Scientist: The target is a DUF4176 domain-containing protein from Enorma: MVKIDAWLPVGSVVHIEGDDGLVAVTGYMQQDAGSGRLWDYVGVPYPMGWQGPGKDVMFDRESVDCLYYVGMQDEDSVRMLDMLTATEPAYYQAKYETRTELGLPVDDVKARLAACKARRS

The starting binder is a nanobody: QGQLVESGGGLVQPGGSLRLSCADAGDISTAVYMAWYRQAPGKERELVARIFVGGTTNYADFVKGRFTISRDNAKSTLYLQMNSLKPEDTAMYYCARKDSESFIDRFDFYWGQGTRVTVSA

Predicted complex (target, then binder):
């Protein structure tokens, strides 16, 4: 169950449900080239960092069960997080379509889309 | 890249078939995905089909099994086999490639010039 519903800045350190270690956030809204899945975050193992191709950890906002550190917040970080929020309608629509085509669960994505539409109406 | 060149469009009767080709002067195997889009007069471009480097495919709902996207990495060529064509399939068809896994990096999305498909009795 996600306790923080805001986009986390790059450099945030989290625990992901079912993971043995911690993850540092390095990016957002990643599409896995192998499967075509869209993931809310990409990160690296903490504290090891980048370990080469294929070692990235992709995860969704709903999978974050503990927040250990909030990354640096400055004007540039705020602009980035605002841009992510503005992108949500298009992103979650694409994520819904992709997950539907892959036969993956869509309940969380539908909830995100509904929240986006409620904010606009 | 301005190096995507579509061919294979033309005039065809309802129920007929066409095979579109897209030659990529670059290396098609390095794209995150390749896709076909279409645009009818007065409408926005819409996804028809895409194929990820890992082999996963996605099709728009209106395709309903009539079209098949494929690629030949050795020839650096993308294909769209279109069967059971209908008048509503009339549009310009565009080849596209996406070079980045990031959803928010929309500038790594490249288009061809298009090939026209007309389906009429």
């Amino acid at each position: 169950m996600v306790k923080i519903d805001a986009w986390l800045p790059v450099g945030s350190v989290v625990h992901i449900e079912g993971d043995d270690g911690l993850v540092a956030v390095t990016g957002y809204m990643q599409q896995d080239a192998g499967s075509g899945r869209l993931w809310d975050y990409v990160g690296v193992p903490y504290p090891m960092g980048w370990q080469g191709p294929g070692k990235d950890v992709m995860f969704d906002r709903e999978s974050v069960d503990c927040l250990y550190y909030v990354g640096m917040q400055d004007e540039d970080s705020v602009r980035m997080l605002d841009m992510l929020t503005a992108t949500e309608p298009a992103y979650y629509q694409a994520k819904y379509e992709t997950r539907t085509e892959l036969g993956l669960p869509v309940d969380d994505v539908k909830a995100r889309l509904a929240a986006c539409k409620a904010r606009r109406s | 890249q301005g190096q995507l060149v579509e061919s294979g469009g033309g005039l065809v009767q309802p129920g007929g078939s066409l095979r579109l080709s897209c030659a990529d002067a670059g290396d098609i195997s390095t794209a995150v995905y390749m896709a076909w889009y279409r645009q009818a007069p007065g409408k926005e471009r819409e996804l028809v089909a895409r194929i990820f480097v890992g082999g996963t495919t996605n099709y728009a709902d209106f395709v309903k099994g009539r079209f098949t996207i494929s690629r030949d990495n050795a020839k650096s060529t993308l294909y769209l086999q279109m069967n059971s064509l209908k008048p509503e399939d009339t549009a310009m068809y565009y080849c596209a490639r996406k070079d980045s896994e990031s959803f928010i990096d929309r500038f790594d999305f490249y288009w061809g010039q298009g090939t026209r498909v007309t389906v009429s009795a």

Where do they meet?

Colleague: The site spans the target's strands and loops from M29 to L38, and helical residues between M80 and E101. The binder's CDR1 and CDR2 gather around target A33, while CDR3 reaches both strand and helices. All structures and binding effects here are computed predictions, not measurements. Numbering is sequential along each chain, not by an antibody scheme.

Scientist: Binder N58 grazes target E101. Binder F103 sits among target M29, L38, T87, A90, Y91 and A94, with a backbone hydrogen bond to M29. Could N58H+F103M weaken the interaction?

Colleague: Yes, it is predicted to. No reliable pose emerges. Flexible methionine may fill that pocket less well than a flat ring, though either edit could be responsible.

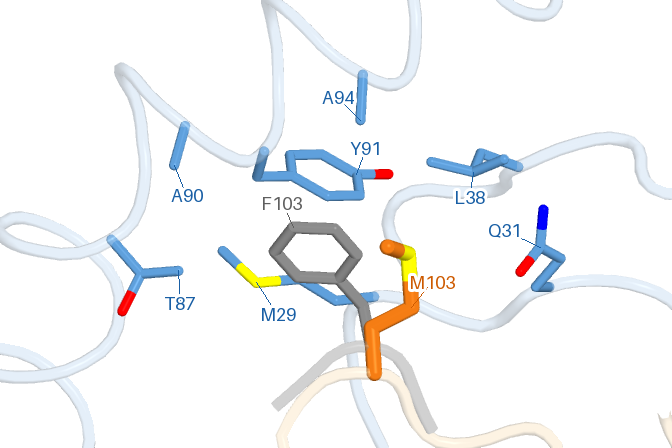
F103M beside target M29, L38 and Y91, with the old side chain gray, the new one orange and target residues blue. Each close-up shows one of several predicted models, with close polar atoms joined by dashes; the discussion ignores those that don't recur across predictions.

Scientist: Binder G54 makes a backbone hydrogen bond with target A33. Is G54N worth pursuing?

Colleague: No, it is predicted to bind worse than the start, with no dependable pose. The loop may need glycine's backbone freedom to make that bond.

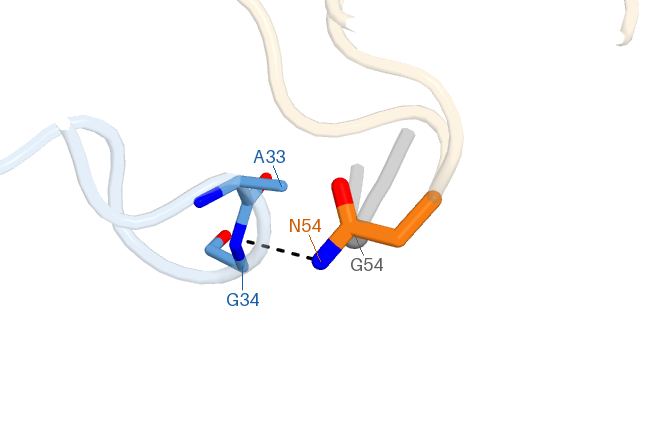
G54N near target A33 and G34.

Scientist: Binder R50 hydrogen-bonds to target T98. Explain what R50N does to binding.

Colleague: It is expected to impair binding. Its placement is uncertain, but asparagine may be too short to reach the target.

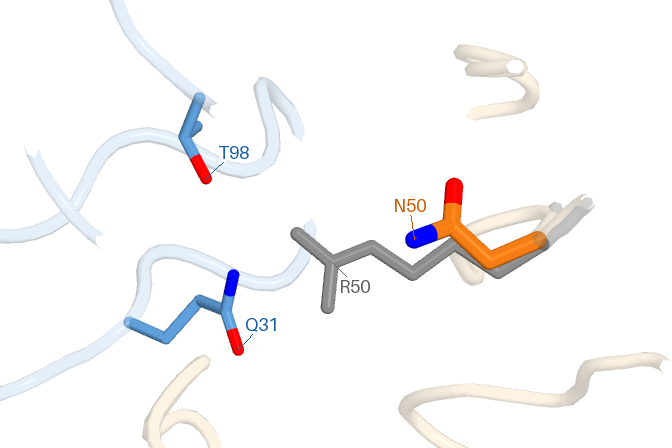
R50N, overlaid on the earlier pose, near target Q31 and T98.

Scientist: Binder Y59 brushes target E101, and binder I104 rests against target M29, M80 and L84. Summarise the consequence of Y59K+I104Q.

Colleague: Reduced predicted binding, without a clear pose. Polar glutamine probably suits that greasy patch poorly, although the lysine may also contribute.

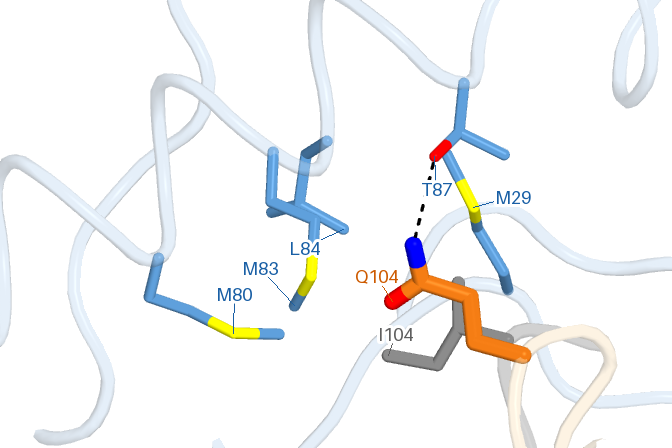
I104Q beside target M29, M80 and L84.

Scientist: Binder R106 has no consistent target contact. Could R106Y boost binding?

Colleague: No, it is predicted to bind worse, so the start remains the incumbent. The pose is unresolved, and the contacts don't explain the loss.

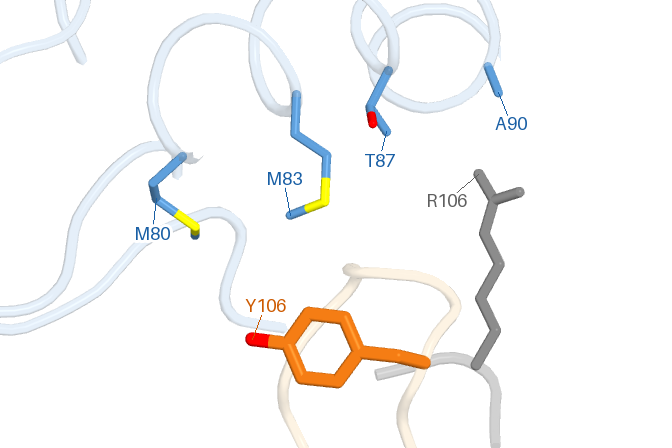
R106Y, overlaid on the earlier pose, near target M80, M83, T87 and A90.

Scientist: Binder S102 skims target Y28, M29 and Q30, while binder I104 lies against target M29, M80 and L84. What verdict would you give S102R+I104L?

Colleague: Favourable; predicted binding goes up, and this becomes the incumbent. R102 only grazes target M29 and Q30. L104 meets target M29, L84 and T87, and binder E101 gains a hydrogen bond to target Q30. Leucine may fit the hydrophobic patch better, but neither edit can be credited alone.

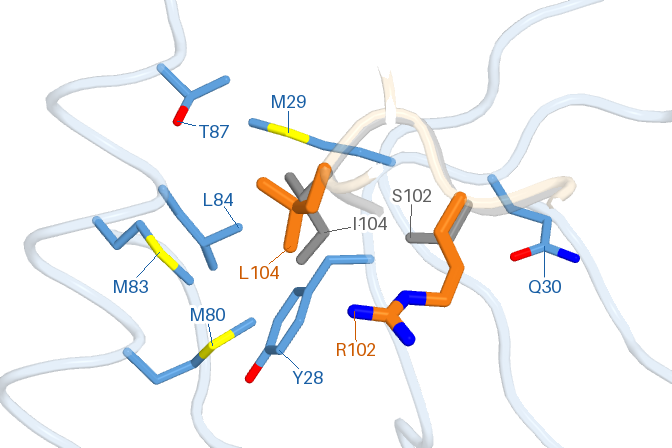
S102R+I104L beside target M29, Q30, L84 and T87.

Scientist: Binder E101 now bonds to target Q30 and the Q31 backbone, and binder F103 still occupies the pocket by target M29 and Y91. Could E101T+F103V weaken the interaction?

Colleague: Yes, it is predicted to weaken it greatly, leaving no trustworthy pose. Valine probably underfills the pocket, and threonine may fall short of target Q30.

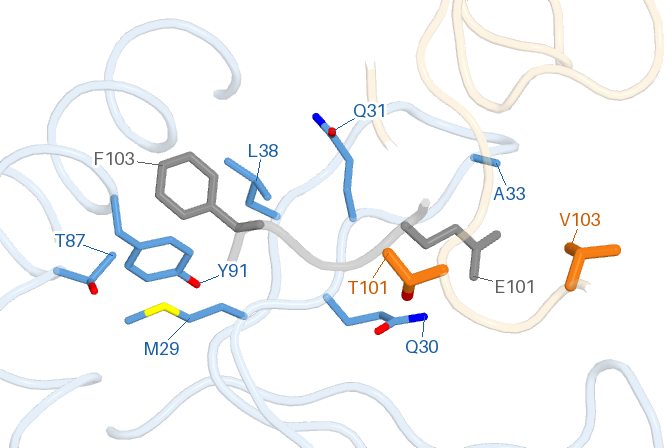
E101T+F103V, overlaid on the earlier pose, near target M29, Q30, Q31 and Y91.

Scientist: In this incumbent, binder R50 only brushes target Q31 and T98. Is R50P worth pursuing?

Colleague: No, it is expected to bind far worse. No clear pose emerges; proline, lacking a backbone NH, may disturb the strand leading into CDR2.

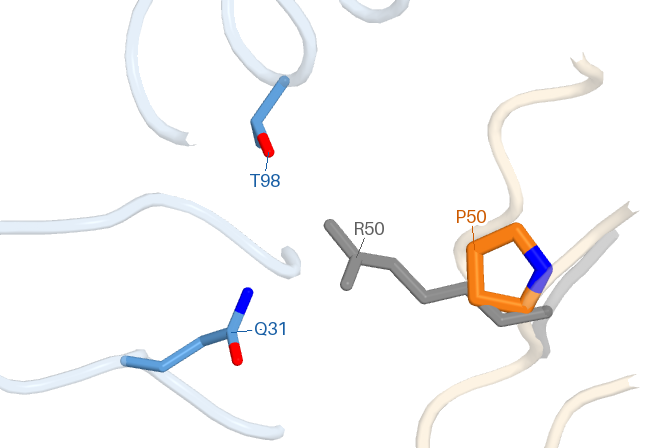
R50P, overlaid on the earlier pose, near target Q31 and T98.

Scientist: Binder F52 lies across target Q31, A33 and G36, and binder R106 now grazes target T87 and A90. Explain what F52T+R106L does.

Colleague: It is predicted to impair binding severely. The new contacts are uncertain. Threonine probably cannot cover the surface the ring did, though R106L may share the blame.

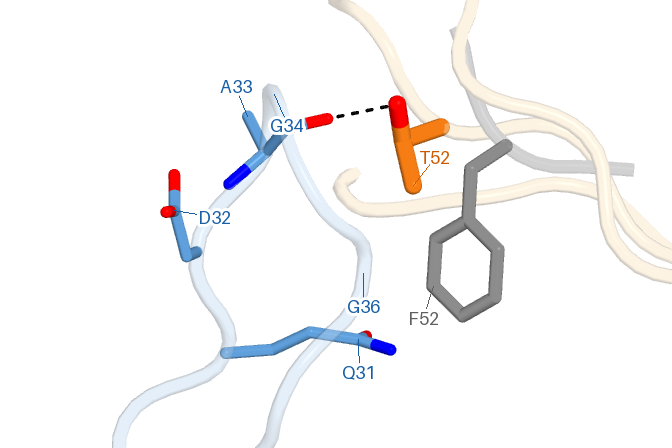
F52T beside target Q31, A33 and G36.

Scientist: F52I+F103E replaces both the ring over target A33 and the ring beside target Y91. Summarise the consequence.

Colleague: Greatly reduced predicted binding, with no settled pose. Burying a carboxylate in a largely hydrophobic pocket is probably costly, and isoleucine lacks the ring's flat face. Their effects can't be separated here.

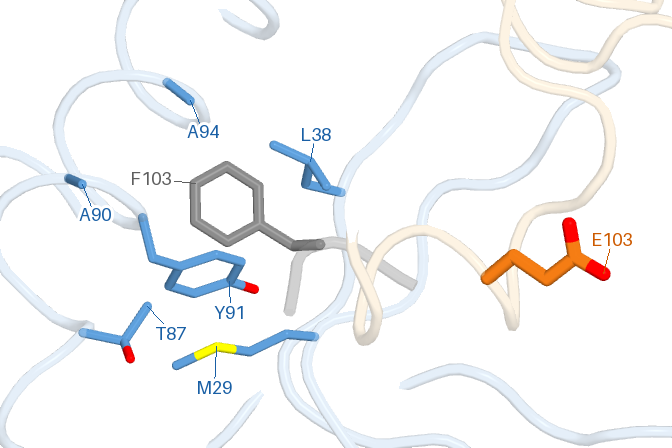
F103E, overlaid on the earlier pose, among target M29, L38, Y91 and A94.

Scientist: Binder T56 leans on target S35 and hydrogen-bonds to its backbone. Could T56P boost binding?

Colleague: No, predicted binding falls sharply. The pose is unreliable, but proline removes the hydroxyl and constrains the backbone, either of which could unseat CDR2.

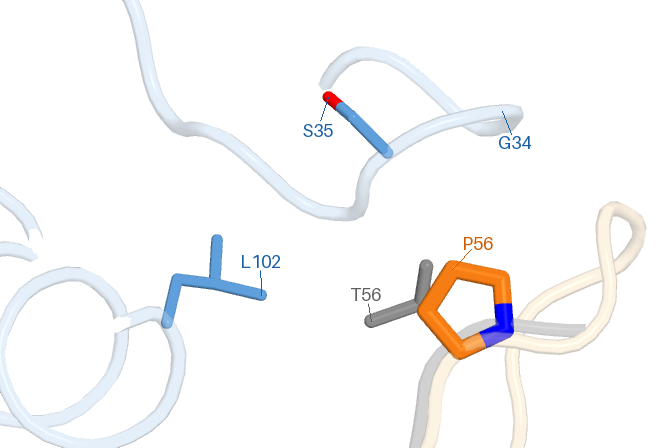
T56P, overlaid on the earlier pose, near target G34 and S35.

Scientist: What verdict would you give R50N in this incumbent, where the arginine only lightly touches target Q31 and T98?

Colleague: Very unfavourable; predicted binding drops steeply, again without a dependable pose. Such faint contacts don't explain that. Since proline also fares badly, arginine may help support the binder's own loops.

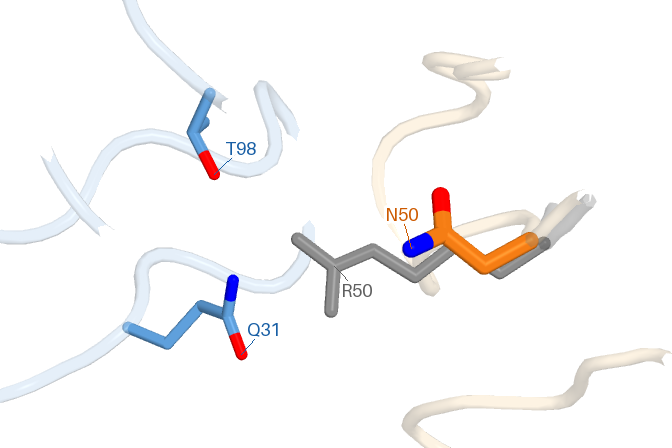
R50N, overlaid on the incumbent's pose, near target Q31 and T98.

Scientist: Binder V53 rests against target A33. Could V53R weaken the interaction?

Colleague: Unlikely; it is expected to strengthen it, and it joins S102R+I104L in the incumbent. R53 keeps that contact and adds a backbone-to-backbone hydrogen bond with target A33. No salt bridge appears, so the gain may come from how the loop sits.

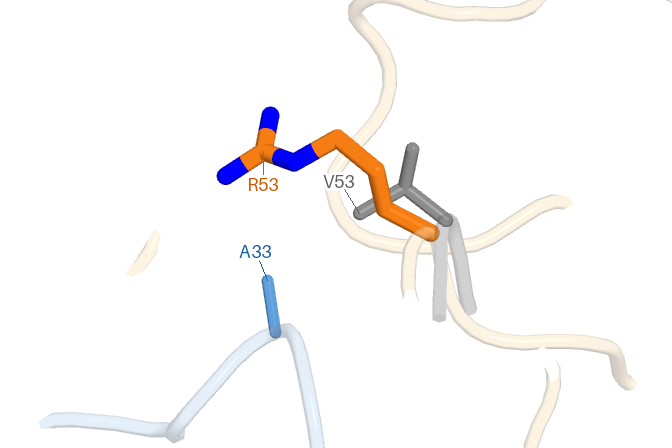
V53R beside target A33.

Scientist: Binder E101 lies against target Q30, hydrogen-bonds to it, and pairs backbones with target Q31. Is E101Q worth pursuing?

Colleague: Yes, it is predicted to bind far better and is carried forward. Q101 keeps the packing and backbone pairing, and trades the bond to target Q30 for another to the Q31 backbone. Binder L104 loses its packing against target M29. The amide can donate hydrogen bonds, which glutamate's carboxylate cannot. Losing the charge may help too, since the glutamate sits near target D32 in the starting design.

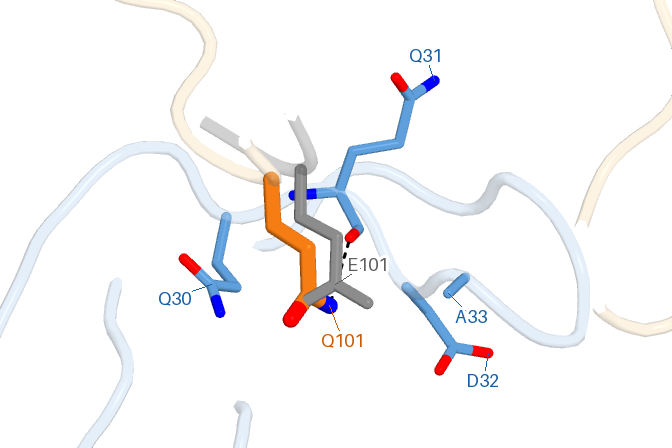
E101Q beside target Q30, Q31 and D32.

Scientist: Binder F52 still covers target Q31, A33 and G36. Explain what F52R does.

Colleague: It is expected to impair binding severely. R52 retains only target G36. Binder G54 loses its bond to target A33, and binder T56 loses its hold on target G34 and S35. That suggests the ring seats much of CDR2.

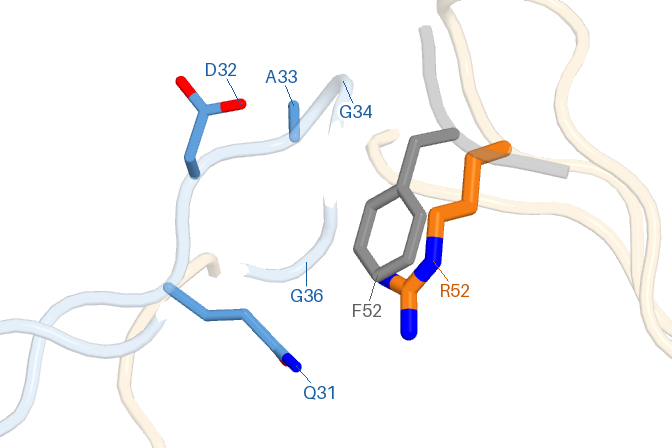
F52R beside target Q31, A33 and G36.

Scientist: Binder V32 sits against target A33. Summarise the consequence of V32A.

Colleague: Reduced predicted binding, so valine stays. Alanine hardly reaches target A33. Binder Q101 now packs there, but apparently doesn't make up for the lost bulk.

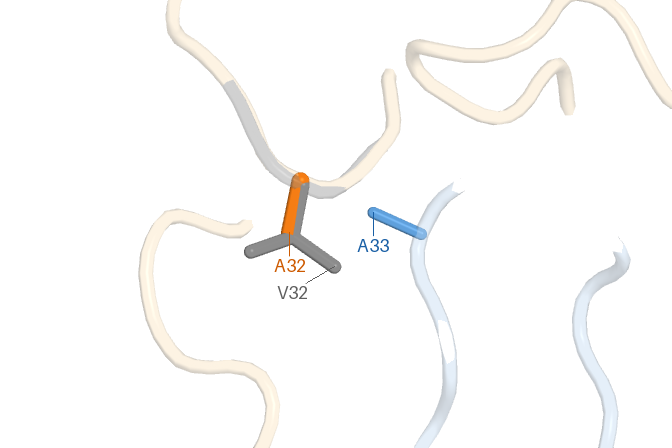
V32A beside target A33.

Scientist: Which design ranks best overall?

Colleague: V53R+E101Q+S102R+I104L, which has a confidently modelled interface and is predicted to bind far better than the start: QGQLVESGGGLVQPGGSLRLSCADAGDISTAVYMAWYRQAPGKERELVARIFRGGTTNYADFVKGRFTISRDNAKSTLYLQMNSLKPEDTAMYYCARKDSQRFLDRFDFYWGQGTRVTVSA

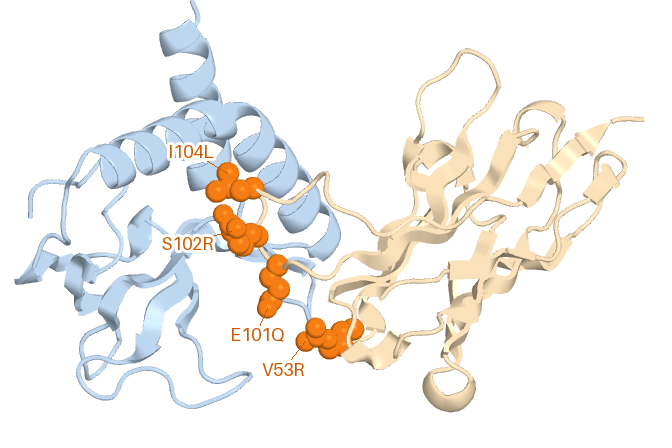
The final complex, target pale blue and binder pale orange, with the V53R+E101Q+S102R+I104L side chains as orange spheres.

Scientist: What does this target want from a binder?

Colleague: The predictions favour hydrogen bonds to the target's exposed backbone at M29, Q31, A33 and G34, supported by hydrophobic packing. Around target A33, they prefer valine's bulk at binder position 32, an aromatic ring at 52, arginine over valine at 53, glycine at 54 and threonine at 56. In CDR3, they favour a neutral amide at 101, phenylalanine at 103 in the pocket, and leucine at 104 against target M80, M83, L84 and T87, with arginine alongside at binder position 102. The evidence for 102 to 104 comes only from paired edits.

They argue against replacing either ring with something smaller or charged, making 104 polar, or putting proline at 50 or 56. They also favour keeping binder R50 and R106: a residue with little target contact is not necessarily free to change.